Mutating a helical minibinder against a RelE/ParE family toxin

Target, a type II toxin-antitoxin system RelE/ParE family toxin from Fusobacteriales: MKQEFIIDFIICKPAKSFFKKHENIKEKFKNNIILHFKGQRNIDIKKLIGYSDLFRMRINSYRVIYKVINNKIILIDVIDADNRGDILKGVVAN

Starting binder, 89 residues: MSELEELRAARRLFREAARMALRGEISKEEFVNRLSSLAKVLRARPEFDDAYDDVLGGAYPDLSNREAIREFVEAMEELIDEVERRLRQ

In silico complex, binder last:
């Protein structure tokens, strides 16, 4: 879907902490979101199971967890798939 | 223990947690922790990366909302059924 609109990014505390150390991943995510909404199909995005309309974008070993509400992209957390302890953090949405 | 046996054990733990959640007898943190055995099985094969991501980042329900719990359980059962089918191939 190609649309010209402003996308507002809201970064929650867990994701903000990650992005302080990984600015390149934050910029890659923002660019990929824009490309995705313009119709690019090679962006690795998946809707996660459950009610809350959570999505995950893969970038390298990282998974950026986010929601889409109207024109807003709410970045909730970033999970490192190479870190086997991440399951205990679980994303609590809703 | 085989991968299939591990999956079935993880499924039992999940189902116990689901029953407890429907009765209001489990915290959200413990409900989420009960999925760690499933995550372990899913780590064993790259073909399960999508399922693993669902478990890691899944939208765990508000445990005060019984309909949300039931729909989450249904989605998780479908995920586990698909993993089981692939392990049998």
């Amino acid at each position: 879907m190609k649309q010209e609109f402003i996308i507002d990014f809201i970064i929650c505390k867990p994701a903000k902490s990650f992005f302080k150390k990984h600015e390149n991943i934050k910029e890659k995510f923002k660019n990929n979101i824009i490309l995705h909404f313009k119709g690019q199909r090679n962006i690795d995005i998946k809707k996660l199971i459950g009610y809350s309309d959570l999505f995950r974008m893969r970038i390298n070993s990282y998974r950026v967890i986010y929601k889409v509400i109207n024109n807003k992209i709410i970045l909730i957390d970033v999970i490192d798939a190479d870190n086997r302890g991440d399951i205990l953090k679980g994303v609590v949405a809703n | 223990m085989s991968e299939l046996e591990e999956l079935r054990a993880a499924r039992r733990l999940f189902r116990e947690a689901a029953r407890m959640a429907l009765r209001g007898e489990i915290s959200k943190e413990e409900f989420v922790n009960r999925l760690s055995s499933l995550a372990k099985v899913l780590r064993a094969r790259p073909e399960f990366d999508d399922a693993y991501d669902d478990v890691l980042g899944g939208a765990y329900p508000d445990l005060s909302n019984r309909e949300a719990i039931r729909e989450f359980v249904e989605a998780m059962e479908e995920l586990i059924d698909e993993v089981e089918r692939r392990l049998r191939q």

The target site combines basic strand residues (K46, R56, R58, R63) with hydrophobic ones, including I49 and Y51 in a loop. Binder helix 3 presents aspartates to the basic patch, helix 4 rests against that loop, and helix 2 reaches target R84 and V92.

All structures and outcomes here reflect a prediction model's assessment, with nothing measured at the bench. Each mutant is built on, and compared with, the best design so far, called the reference.

1. Problem: How does K28F/R43D/A75T compare with the starting binder? Solution: It underperforms in silico. In the reference, binder K28 leans on target V92, and binder R43 lies against the similarly charged target R84. An aspartate might seem a better partner for arginine, but the mutant cannot be placed reliably, and no single mutation can be blamed.

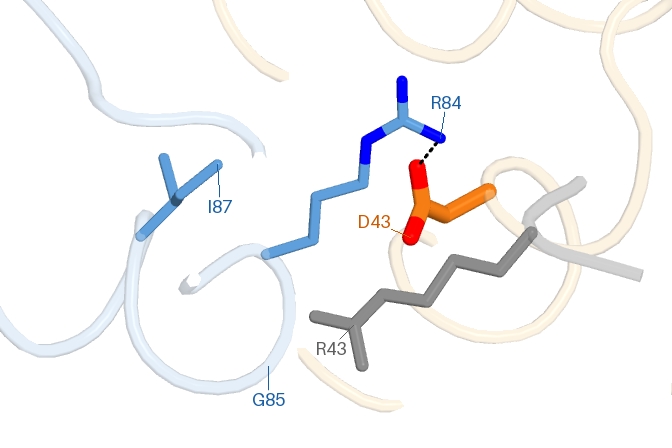
R43D near target R84, G85 and I87, with the old side chain gray, the new one orange and target residues blue. Each close-up shows one of several predicted models, with close polar atoms joined by dashes; the discussion ignores those that don't recur across predictions.

2. Problem: What does Y52V do in helix 3? Solution: The mutant underperforms in silico by a wide margin. Binder Y52 has no consistent target contact, yet with valine the binding arrangement becomes uncertain. The contacts do not explain this result.

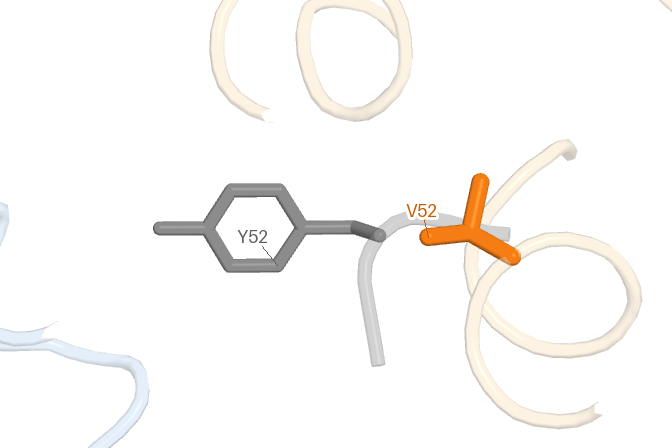
Y52V overlaid on the reference pose, with no target residue near enough to draw.

3. Problem: And A39M/R43K, both in helix 2? Solution: This pair underperforms in silico. Methionine enlarges a residue with no regular partner, while lysine keeps a positive charge at the position facing target R84. Without a dependable pose, their effects remain unresolved.

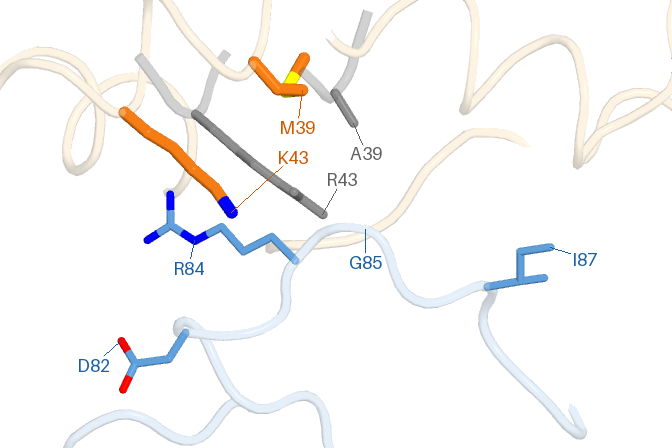
A39M/R43K with target D82, R84, G85 and I87.

4. Problem: What follows from D54Y in helix 3? Solution: In silico, it underperforms the reference. Binder D54 forms a salt bridge with target K46 and a hydrogen bond to the backbone of target I49. Tyrosine is bulky and uncharged, so it probably disrupts both, although the prediction settles on no clear arrangement.

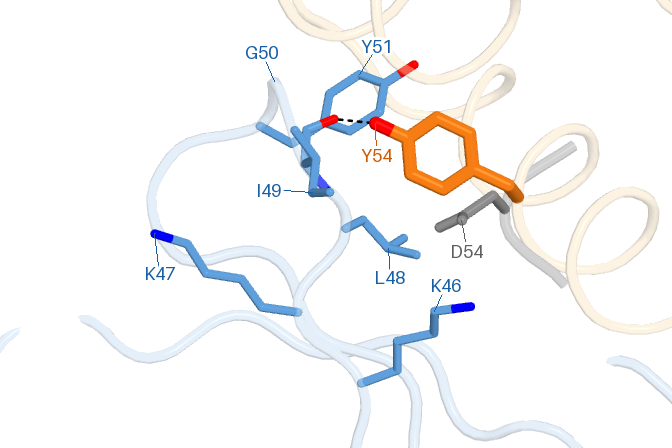
D54Y beside target residues K46 through Y51.

5. Problem: How does L79E in helix 4 fare? Solution: It outperforms in silico and becomes the reference. Either side chain only grazes target I49, but the binder shifts. Its R43 gains a salt bridge with target D82 and packing on A81, while approaching the like-charged target R63. Binder A59 loses its backbone hydrogen bond to target I49. The gain may come from this repositioning.

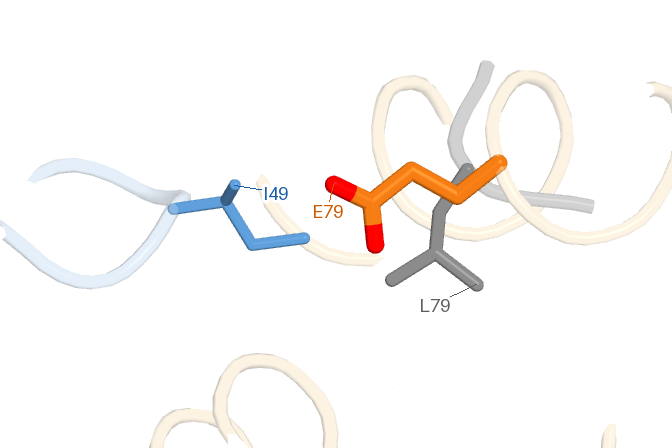
L79E with target I49.

6. Problem: What happens with L56Q/P61L/E71R? Solution: The trio outperforms in silico and is carried forward. Binder Q56 retains packing on target I79 and I87, though not R63. In the binder's loop, L61 now packs against target Y51 and hydrogen bonds to it through the backbone, where proline only brushed target S52. Binder R71 gives up the glutamate's contact with Y51. The new loop contact plausibly helps, but this mutant does not isolate it.

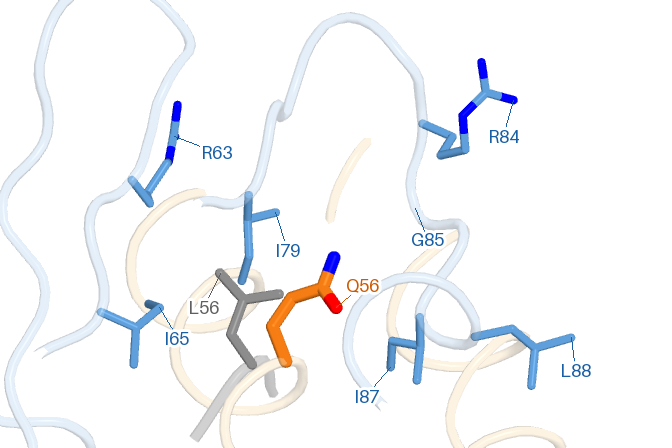
L56Q among target residues including R63, I79, I87 and L88.

7. Problem: What is the effect of D49A in helix 3? Solution: It heavily underperforms in silico. Binder D49 forms a salt bridge with target R63 in the reference, whereas alanine hardly reaches it. Losing that charge pair is the likely cause, and new helix 2 contacts do not compensate.

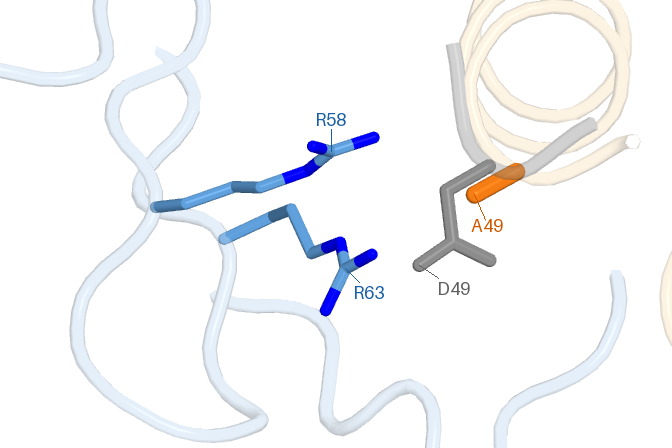
D49A facing target R58 and R63.

8. Problem: Where does S36L/Q56V/L61G land? Solution: Far behind, underperforming in silico with no trustworthy pose. Glycine removes the side chain that rests on target Y51, valine puts a poor helix former at the position facing target I79 and I87, and leucine adds bulk near target G85. Any of these could contribute.

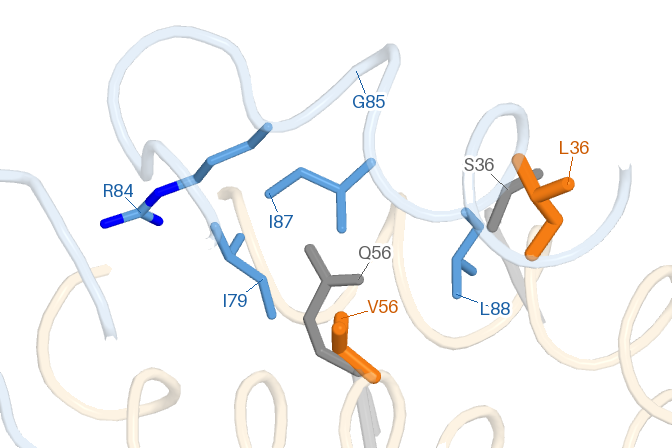
S36L/Q56V with target I79, R84, G85, I87 and L88.

9. Problem: What about A75L in helix 4? Solution: This mutant underperforms sharply in silico. Binder A75 sits directly against target I49, and with leucine no reliable complex emerges. The spot may have room only for a small side chain.

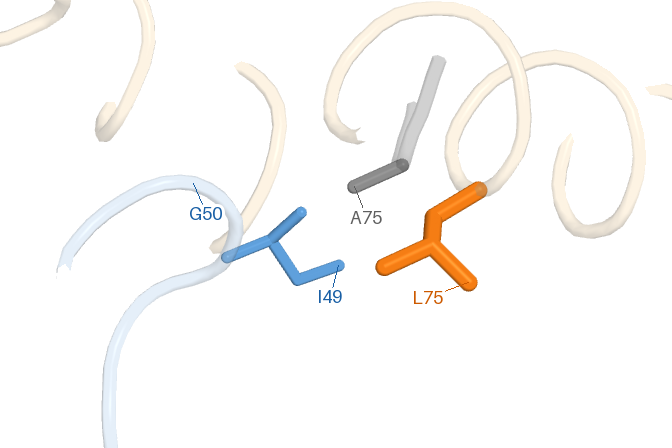
A75L next to target I49 and G50.

10. Problem: What does the reversion Q56L do? Solution: It roughly ties in silico, so the reference keeps Q56. Leucine still contacts target I79 and trades target I87 for L88. Either side chain apparently suits this hydrophobic surface, suggesting that the gain in mutant 6 owes more to P61L, E71R or both.

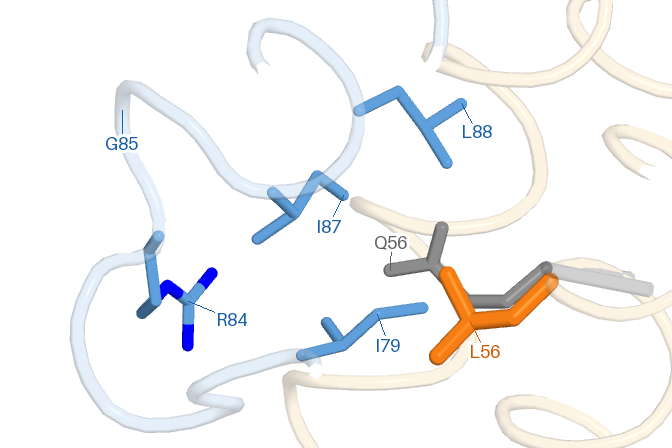
Q56L near target residues including I79, I87 and L88.

11. Problem: How does D50A/Q56F/F72Y compare? Solution: The combination underperforms in silico. Binder A50 still touches target K46 but loses the salt bridges to target R56 and R58. Binder F56 covers target I79, I87 and L88, while binder Y72 only skims target Y51, where phenylalanine made fuller contact. The lost charge is a reasonable suspect, though untested alone.

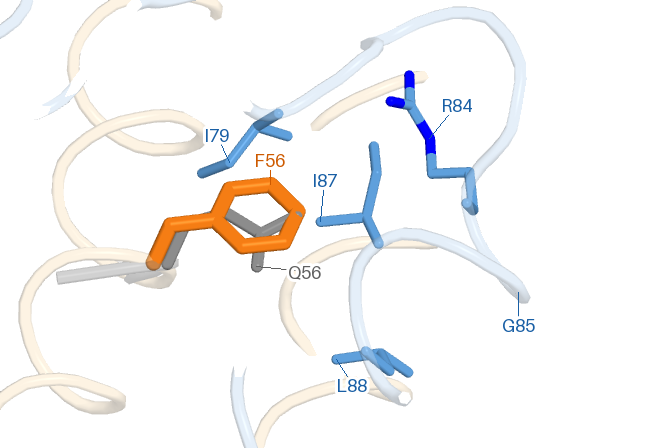
Q56F with target I79, R84, G85, I87 and L88.

12. Problem: What comes of D49E, which lengthens an acid by one carbon? Solution: It underperforms in silico. Glutamate keeps the salt bridge to target R63 and adds packing on target R58, but binder V32 and Q56 lose contact with target I87. Given the larger drop with alanine, both charge and length seem to matter.

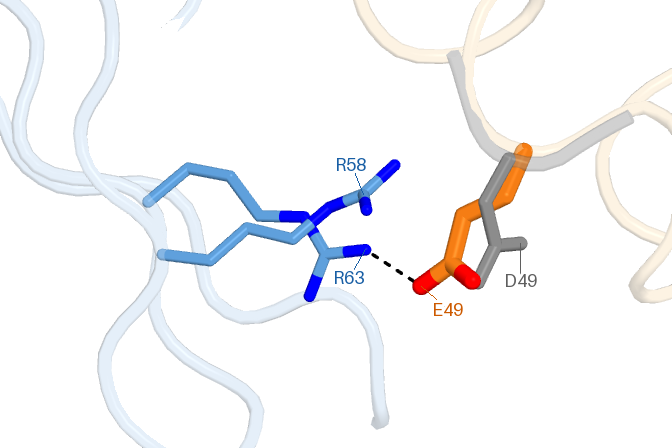
D49E beside target R58 and R63.

13. Problem: What should we expect from K28S/R86E, in helices 2 and 4? Solution: In silico, the pair underperforms by a large margin. Neither position holds a lasting target contact before or after, yet the binder moves and loses packing against target Y51, G85 and I87. Both mutations make the binder more negative, but local contacts offer no explanation for the movement.

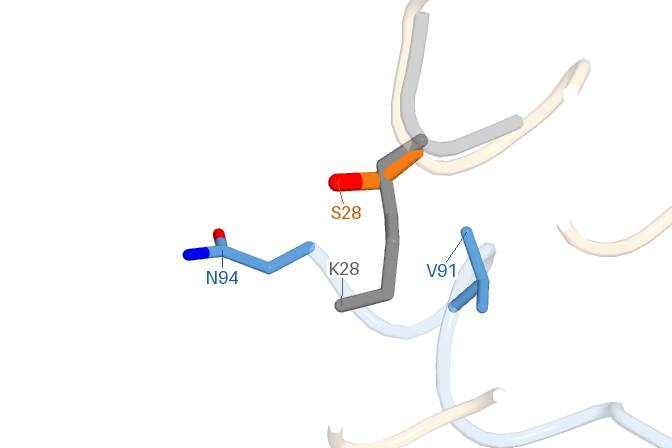
K28S with target V91 and N94.

14. Problem: How does S36L/Y52F/G57F turn out? Solution: It greatly underperforms in silico. Binder L36 reaches target L88, and binder F57 meets target L48, R56, I65 and I79. However, the glycine's backbone hydrogen bond to target Y51 disappears, and binder F52 makes only glancing contacts. As the pose shifts, binder D54 loses its hydrogen bond to target I49, and binder Y60 leaves target L54. The added bulk may push helix 3 out of position.

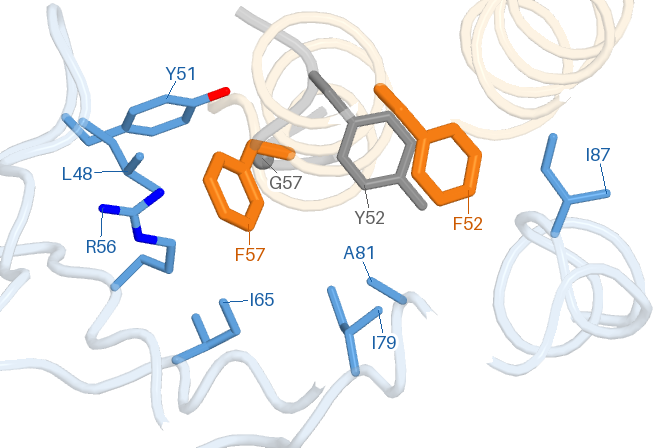
Y52F/G57F among target residues including L48, Y51, R56, I65 and I79.

15. Problem: And L35V/D49Q/V55L? Solution: This mutant underperforms severely in silico. Binder Q49 offers target R63 a hydrogen bond in place of a salt bridge. Binder V35 packs against target L88, which binder L55 only brushes. The drop fits a need for charge at binder position 49, although the other mutations may share responsibility.

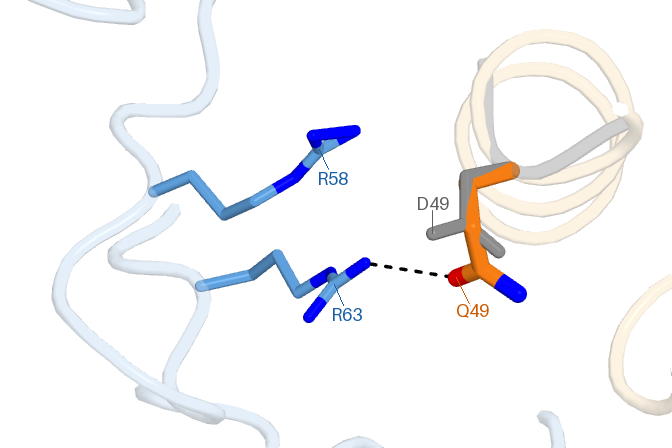
D49Q opposite target R58 and R63.

16. Problem: What results from Y52V/E79L? Solution: It outperforms in silico and becomes the reference. Binder V52 gives up the tyrosine's packing on target A81 and G85, while binder L79 contacts target I49 as glutamate did. Leucine is a natural partner for isoleucine, but glutamate was preferred in mutant 5, and Y52V alone fared very poorly in mutant 2. Their effects appear to depend on the surrounding sequence, and the contacts do not establish which helps here.

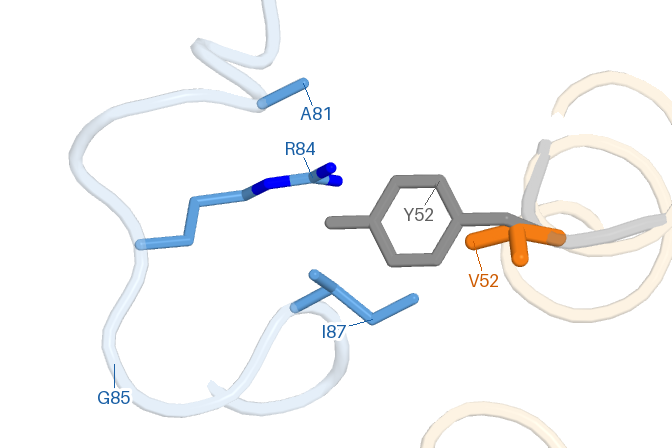
Y52V with target A81, R84, G85 and I87.

Mutant 16 is the best design overall. It carries Y52V/L56Q/P61L/E71R relative to the start, which it far outperforms in silico, and its interface is confidently predicted.

Final sequence: MSELEELRAARRLFREAARMALRGEISKEEFVNRLSSLAKVLRARPEFDDAVDDVQGGAYLDLSNREAIRRFVEAMEELIDEVERRLRQ

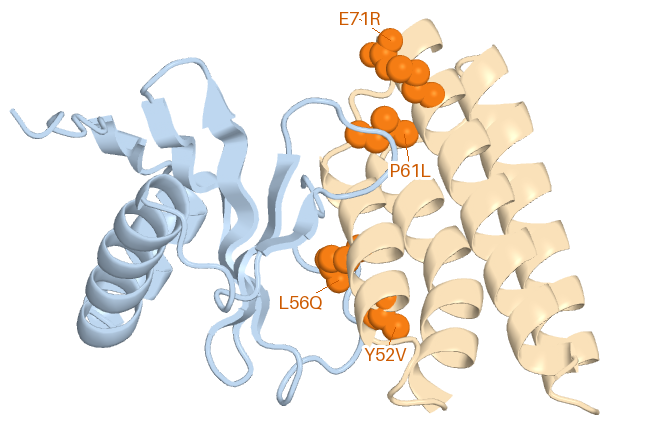
The final complex, with the target pale blue, the binder pale orange and side chains that differ from the start as orange spheres.

What does this target want from a binder? The predictions favor an acidic face on helix 3, with D49, D50 and D53 meeting the target's R56, R58 and R63 cluster, and D54 engaging target K46 and the I49 backbone. At binder position 49, aspartate is preferred even over glutamate.

Around those charges, they favor closely fitted packing. Binder L61 and F72 rest on target Y51, while binder A75, M76 and L79 gather around target I49. Binder Y60 lies across target L54, I65, I76 and I79 and hydrogen bonds to target D77. Glutamine or leucine serves at binder position 56, beside target I79.

They disfavor removing the acids at binder positions 49 and 54, and probably 50, or adding bulk at 75 and possibly 57. Choices at binder positions 52 and 79 are best judged again whenever the rest of the design changes.